Researcher: What are we starting from, and how does it sit?

The target is an HPt domain-containing protein from Cyanophyceae, possibly just one domain of it: MSQDQEWLVRLQFLEEAQEYLSTMESELLGLSSKGVTQEGYNSILRAAHSIKGGSALMGFAELSQVAHRLEDFFKVLRAGSSS

The starting binder is a nanobody, numbered sequentially along its chain: QVQLVESGGGLVQAGGSLRLSCAASGFTISDKVMYWYRQAPGKEREWVAAILTKLGIAEYADSVKGRFTISRDNAKNTVYLQMNSLKPEDTAVYYCYVKSGGNYWGQGTQVTVSA

Predicted structure:
Amino acid sequence: MSQDQEWLVRLQFLEEAQEYLSTMESELLGLSSKGVTQEGYNSILRAAHSIKGGSALMGFAELSQVAHRLEDFFKVLRAGSSS
Amino acid sequence: QVQLVESGGGLVQAGGSLRLSCAASGFTISDKVMYWYRQAPGKEREWVAAILTKLGIAEYADSVKGRFTISRDNAKNTVYLQMNSLKPEDTAVYYCYVKSGGNYWGQGTQVTVSA
Repeated sequence: MSQDQEWLVRLQFLEEAQEYLSTMESELLGLSSKGVTQEGYNSILRAAHSIKGGSALMGFAELSQVAHRLEDFFKVLRAGSSS
Repeated sequence: QVQLVESGGGLVQAGGSLRLSCAASGFTISDKVMYWYRQAPGKEREWVAAILTKLGIAEYADSVKGRFTISRDNAKNTVYLQMNSLKPEDTAVYYCYVKSGGNYWGQGTQVTVSA
């Protein structure tokens, strides 16, 4: 893969990451208005996990660290809500 | 209508600093990834920095890491590029860019770094 194609793949990932963040925001707004479901937490965690893994692969360290912290935070919230 | 207007370019001595602005209209920047590119004479346009505006998370080309900082002000619908420790190699026209159903570029702002 040429150097130009490498940067295109990385920038495409940033566009995807922004979409994942938008999905997480929508789920969080739903949680605040309707309360918490396991499906809502699972959706948020899948998005955070995808951002974390893809960012690490693409060399986007700050984004990966933020996604990791989000993943940890919502794992705790999900575990606390499963009683 | 999507429009991007860059400003803040100029002539500066090596080691100096400049702050570029990109005022956006026709869309809300908090919904997008916002980018800075640059093009030096006789070279291809190259990516410089990106910001995921929702959380303010920034990514940089290796050549500018530690010297440039991209930021945004969602209330002003504006993206910034703080350029420190400027080198003659940073001489270029700097462009703001967004992908929003299409590819939209500003007109660019000239940055010239003298030795």

Modeller: All structures and outcomes here are computed predictions, plausible but unverified by measurement. The nanobody lies against a mostly helical surface. In CDR1, Val33 packs against target Leu14, Glu15 and Gln18, and Tyr35 meets target Leu11 and Glu15. Framework Trp47 covers target Trp7 and Leu11. CDR2 spans a nonpolar patch including target Leu21, Phe60, Leu63 and Val66, and its Lys54 forms a salt bridge with target Glu25.

Researcher: Take V33I and K54I, which change that valine and that lysine. Is binding preserved, improved or reduced?

Modeller: Greatly reduced, by prediction. The mutant has no reliable pose, so contacts cannot tell us which swap is responsible.

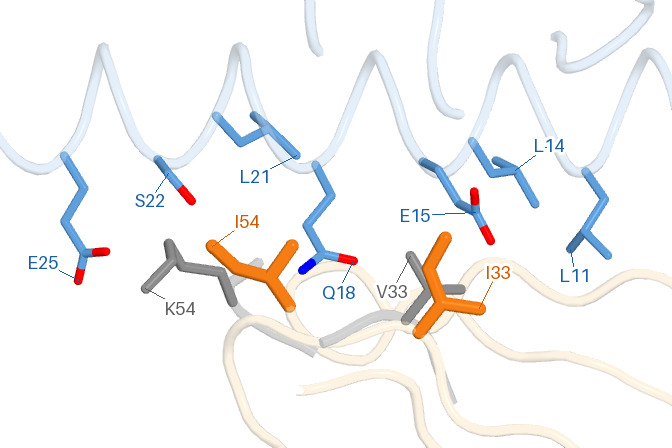
V33I and K54I near target Leu14, Glu15, Gln18 and Glu25, with old side chains gray, new ones orange and target residues blue. These views use one predicted model apiece and draw its polar contacts as dashes; the text goes by what most predictions agree on, which may be fewer bonds.

Researcher: K54T alone replaces the lysine paired with target Glu25. Is this mutant a stronger binder?

Modeller: Yes, it is predicted to be stronger, and it becomes the running best. Thr54 hydrogen-bonds to target Gln18 and rests against Leu21, although binder Val33 loses its packing with target Leu14, and binder Leu55 with Leu21. A short side chain seated against the helix may be worth more than a flexible salt bridge.

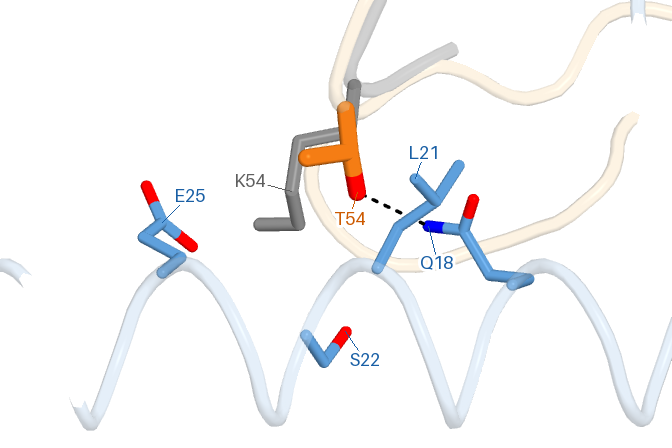
K54T beside target Gln18, Leu21, Ser22 and Glu25.

Researcher: Evaluate N103E, at a CDR3 position with no lasting target contact: better binder, worse or equivalent?

Modeller: Equivalent in the model. The glutamate finds no steady partner either, and the swap is not kept.

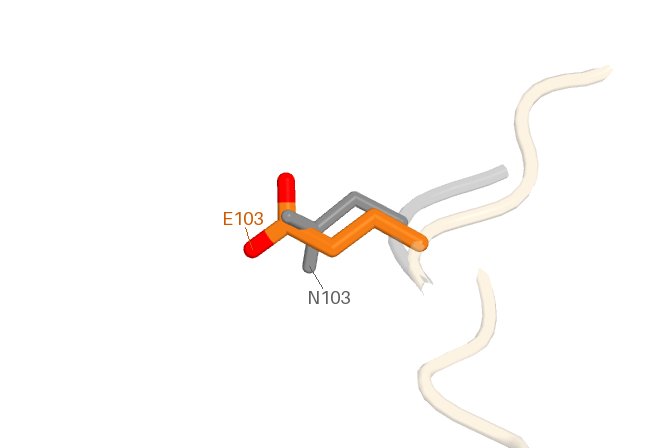
N103E, with no target residue near enough to draw.

Researcher: T54I, G56S and A58S come together. Thr54 holds target Gln18 and Leu21, while the other two graze target Glu62. Should I worry about binding?

Modeller: No, predicted binding hardly moves, so the running best stands. Ile54 lies against target Gln18, Leu21, Ser22 and Glu25, and Ser58 hydrogen-bonds to target Glu62, perhaps offsetting the lost threonine bond. Since isoleucine is tolerated here, V33I looks the likelier culprit earlier.

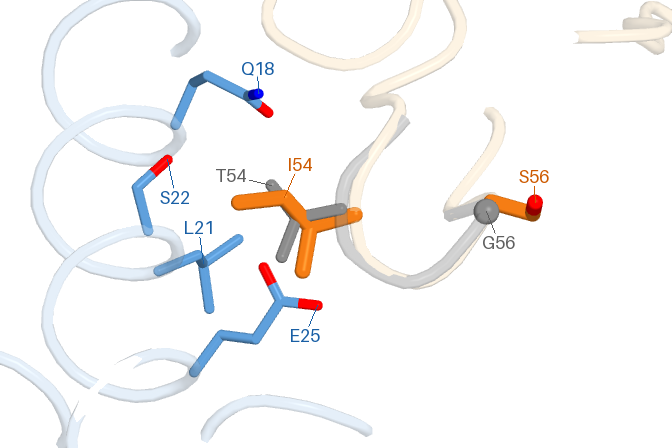
T54I and G56S with target Gln18, Leu21, Ser22 and Glu25.

Researcher: Asp31 has a backbone hydrogen bond with target Gln18, Leu52 sits against target Ala17, Gln18 and Leu63, and Ala58 grazes target Glu62. After D31E, L52I and A58H, how well does it bind?

Modeller: Less well, the model suggests. Glu31 only brushes target Gln18 and Ile52 shifts to target Leu14 and Leu63, while His58 gains a backbone bond with target Glu62. The looser hold on Gln18 may be the cost, but no swap is isolated.

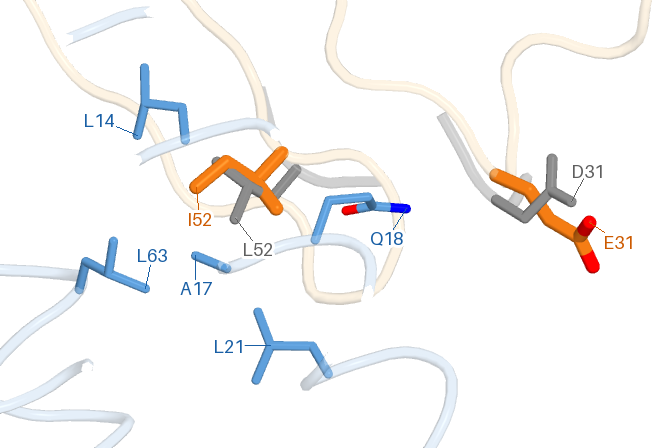
L52I and D31E with target Leu14, Ala17, Gln18, Leu21 and Leu63.

Researcher: Tyr35 packs against target Leu11 and hydrogen-bonds to Glu15; Leu55 skims target Leu21, Val66 and Leu70. Do Y35M and L55P preserve, improve or reduce binding?

Modeller: They sharply reduce predicted binding, and no dependable pose emerges. Losing the tyrosine could matter, or proline could distort the CDR2 backbone.

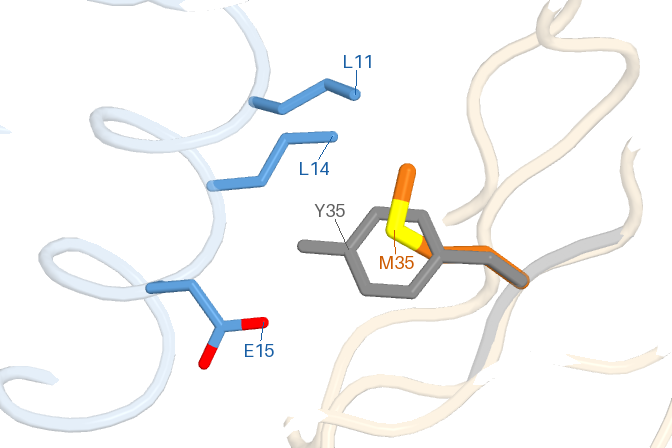
Y35M laid onto the earlier pose, near target Leu11, Leu14 and Glu15.

Researcher: S30G, Y35F and L55P change those same two residues, plus a serine with no steady contact. Is that a stronger binder?

Modeller: No, it is predicted to be far weaker, again without a settled pose. Keeping the aromatic ring brings no rescue. The shared proline is a suspect, though both mutants also lose the tyrosine hydroxyl.

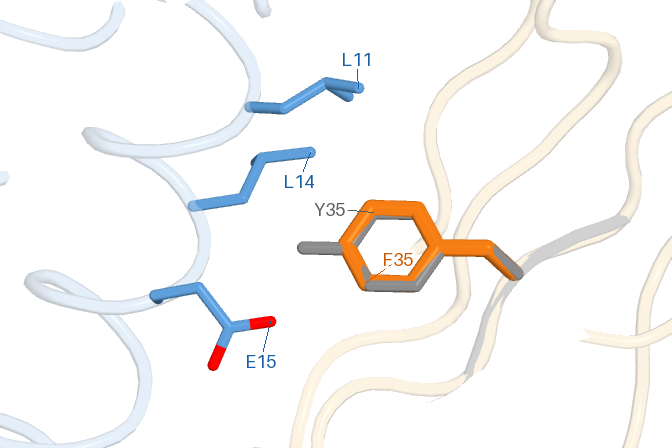
Y35F laid onto the earlier pose, near target Leu11, Leu14 and Glu15.

Researcher: Y35I replaces the tyrosine on target Leu11 and Glu15, and A50L an alanine that just reaches target Leu14. Better, worse or equivalent?

Modeller: A better binder by prediction, and both swaps join K54T in the running best. Leu50 and Val33 now pack against target Leu14, while Ile35 only brushes target Trp7 and Leu11. Binder Asp31 trades its bond with target Gln18 for one with Ser22, close to the like charge of Glu25. Covering Leu14 plausibly outweighs the lost tyrosine contacts, though the two swaps cannot be separated.

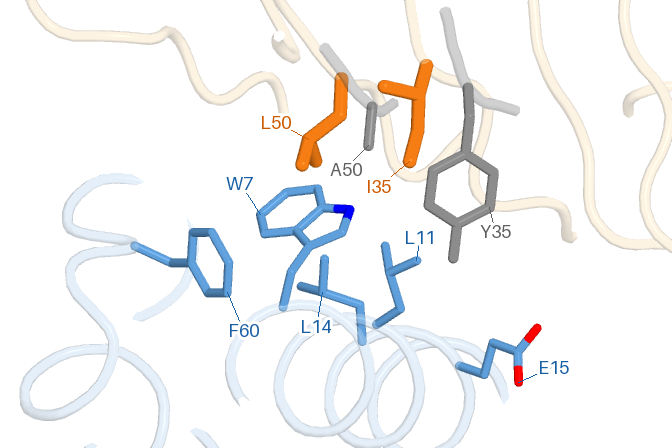
Y35I and A50L with target Trp7, Leu11, Leu14, Glu15 and Phe60.

Researcher: S30R puts a long, charged side chain where serine has no regular partner. Should I worry that it wrecks binding?

Modeller: No, it seems to leave modelled binding alone, and it is not carried forward. Arg30 forms a salt bridge with target Glu25, but such pairs often gain little when water competes for them.

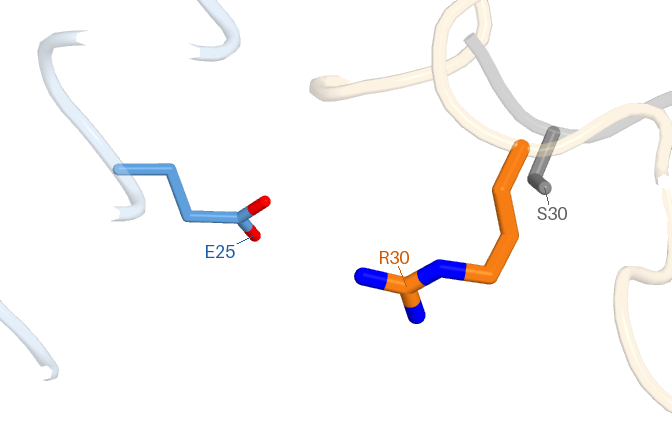
S30R beside target Glu25.

Researcher: Asp31 bonds to target Ser22, and Leu55 skims target Leu21, Glu25, Val66 and Leu70. How well does it bind after D31L and L55V?

Modeller: Far less well, by prediction. Val55 settles against target Leu21, but Leu31 cannot make the hydrogen bond, and binder Leu52 comes off target Leu63. Either loss could contribute.

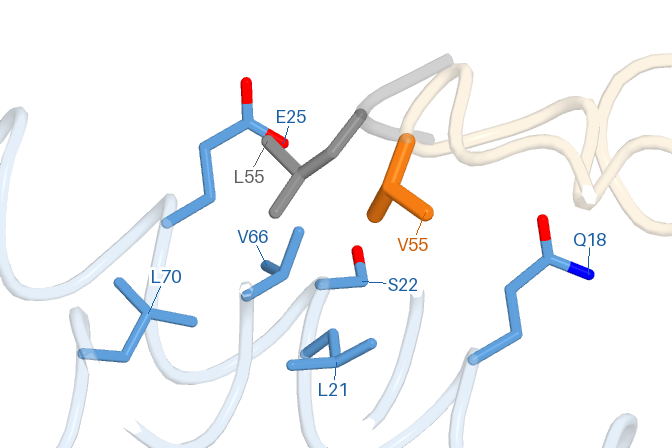
L55V with target Leu21, Glu25, Val66 and Leu70 among its neighbours.

Researcher: Lys32 has a backbone bond with target Gln18, and Leu52 lies against target Gln18 and Leu63. Following K32R and L52D, is binding preserved, improved or reduced?

Modeller: Heavily reduced in the model, with no trustworthy pose. Burying a carboxylate beside target leucines is probably costly, although the arginine may contribute.

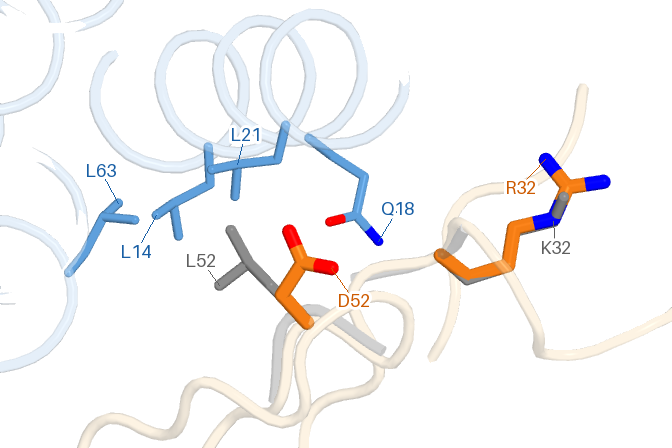
L52D and K32R laid onto the earlier pose, near target Leu14, Gln18, Leu21 and Leu63.

Researcher: L50R changes only the leucine on target Leu14. Is this mutant stronger?

Modeller: No, it is expected to bind far more weakly, and the model cannot place it with confidence. A long, charged side chain probably suits this nonpolar spot poorly.

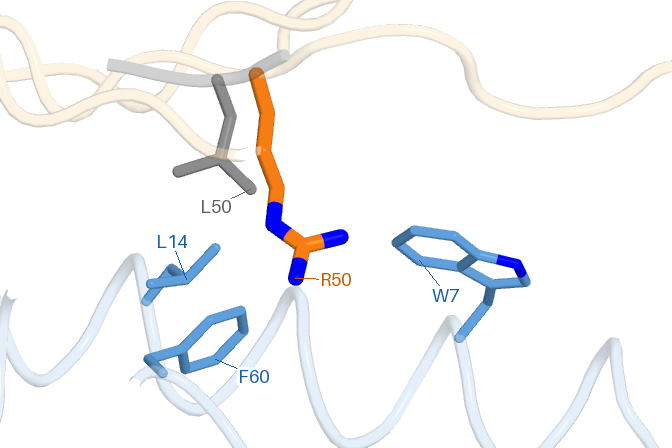
L50R near target Trp7, Leu14 and Phe60.

Researcher: Evaluate L52F, I57L and A58P. Leu52 contacts target Gln18 and Leu63, Ile57 covers target Glu62, Leu63 and Val66, and Ala58 grazes target Glu62.

Modeller: A much worse binder, as computed. Phe52 reaches target Leu14, Ala17, Leu21 and Leu63, but Leu57 keeps only target Val66. The ring may displace its neighbour, or proline may strain the backbone.

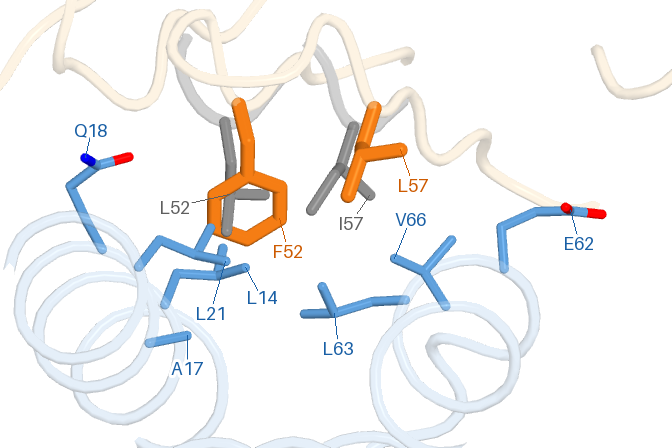
L52F and I57L with target Leu14, Ala17, Leu21, Glu62, Leu63 and Val66.

Researcher: L52M alone swaps that leucine between target Gln18 and Leu63. Should I be worried?

Modeller: Yes, binding is predicted to worsen. Met52 keeps both contacts and adds target Leu14, Ala17 and Leu21, so contacts do not explain it. Leucine's shape and lower flexibility may simply fit better.

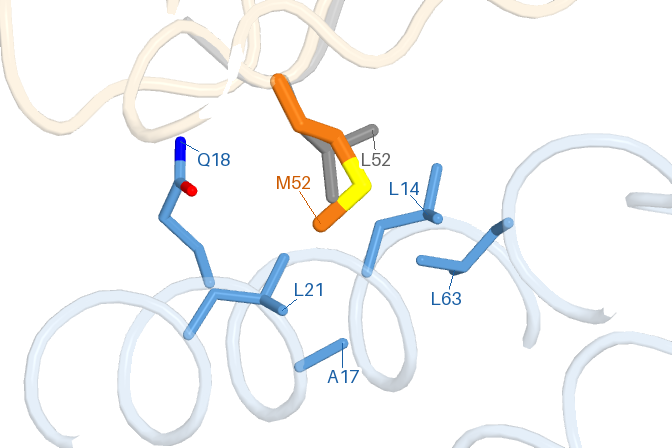
L52M among target Leu14, Ala17, Gln18, Leu21 and Leu63.

Researcher: Thr53 brushes target Gln18, Thr54 bonds to target Gln18 and Ser22, and Leu55 skims the patch around target Leu21. After T53V, T54A and L55I, how well does it bind?

Modeller: Probably less well, according to the model. Val53 and Ala54 make backbone bonds with target Gln18, and Ile55 meets target Leu21 and Ser22. However, the hydrogen bonds to Ser22 from binder positions 31 and 54 disappear, which may outweigh those gains.

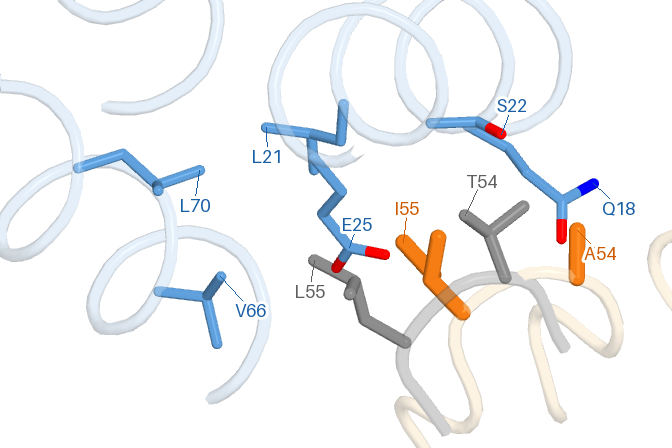
L55I and T54A near target Gln18, Leu21, Ser22 and Glu25.

Researcher: L50Q puts a neutral amide in place of the leucine on target Leu14. Is binding preserved, improved or reduced?

Modeller: Predicted binding is greatly reduced, with no reliable pose. Alongside the arginine result, this suggests the position needs a nonpolar side chain, and being uncharged is not enough.

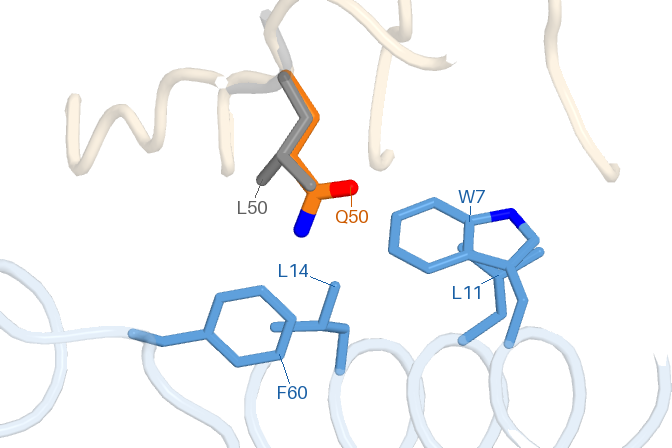
L50Q laid onto the earlier pose, near target Trp7, Leu11, Leu14 and Phe60.

Researcher: Ile35 only brushes target Trp7 and Leu11. Is the I35T mutant a stronger binder?

Modeller: No, it is modelled as far weaker. Thr35 still grazes target Leu11, and binder Asp31 loses its bond to target Ser22, but that hardly explains so large a drop. Isoleucine may support the nonpolar packing around it in a way that threonine cannot.

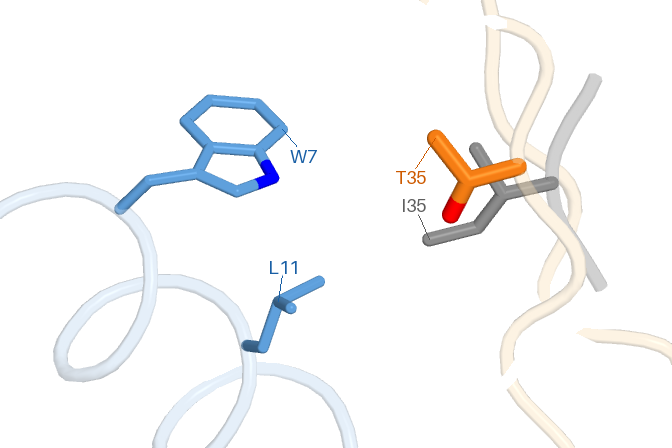
I35T beside target Trp7 and Leu11.

Researcher: Evaluate L55F, S100Q and N103E. Leu55 lightly touches target Leu21, Glu25, Val66 and Leu70, and the two CDR3 residues have no steady contact.

Modeller: A better binder in the prediction, and all three swaps are kept. Phe55 packs against target Leu21, Glu25 and Leu70, and binder Val33 regains target Gln18. The ring plausibly fills space that leucine left open. The CDR3 residues still find no lasting partner, and N103E was neutral earlier, but L55F is never tested alone.

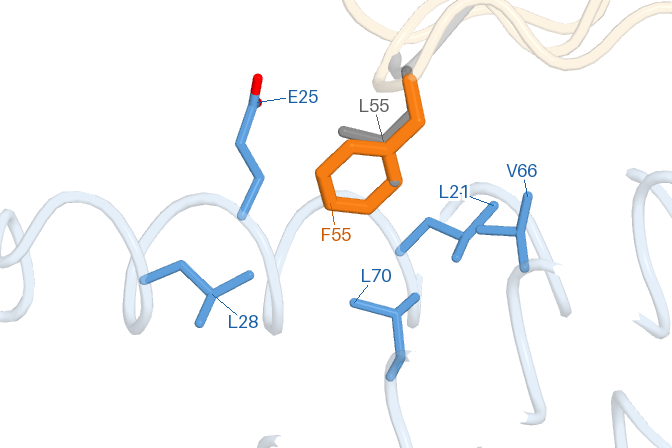
L55F with target Leu21, Glu25, Leu28, Val66 and Leu70.

Researcher: Which design is best overall?

Modeller: That mutant, which is predicted to bind far better than the start, with a confidently modelled interface. It carries Y35I, A50L, K54T, L55F, S100Q and N103E: QVQLVESGGGLVQAGGSLRLSCAASGFTISDKVMIWYRQAPGKEREWVALILTTFGIAEYADSVKGRFTISRDNAKNTVYLQMNSLKPEDTAVYYCYVKQGGEYWGQGTQVTVSA

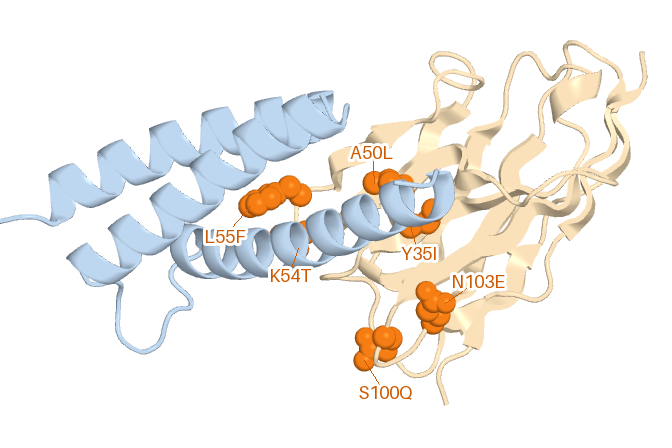
The final complex, with the target pale blue, the binder pale orange and side chains that differ from the start as orange spheres.

Researcher: So what does this target want from a binder?

Modeller: The predictions favor well-fitted nonpolar side chains, mostly from CDR2: Leu50 on target Leu14, Leu52 on target Gln18, Leu21 and Leu63, Phe55 on target Leu21 and Leu70, and Ile57 on target Glu62, Leu63 and Val66. Binder Val33 and Trp47 extend that surface, and position 35 prefers isoleucine to threonine despite its light contact.

Hydrogen bonds complete the fit. Compact Thr54 bonds to target Gln18 and Ser22, Tyr37 to target Trp7, and Glu59 to the target backbone from Ala61 to Leu63.

The predictions argue against polar or charged residues at 50 and against replacing Leu52, even when contacts multiply. Proline at 55 or 58 appears only in much poorer mutants, though always with other swaps. Salt bridges to target Glu25 bring no evident advantage.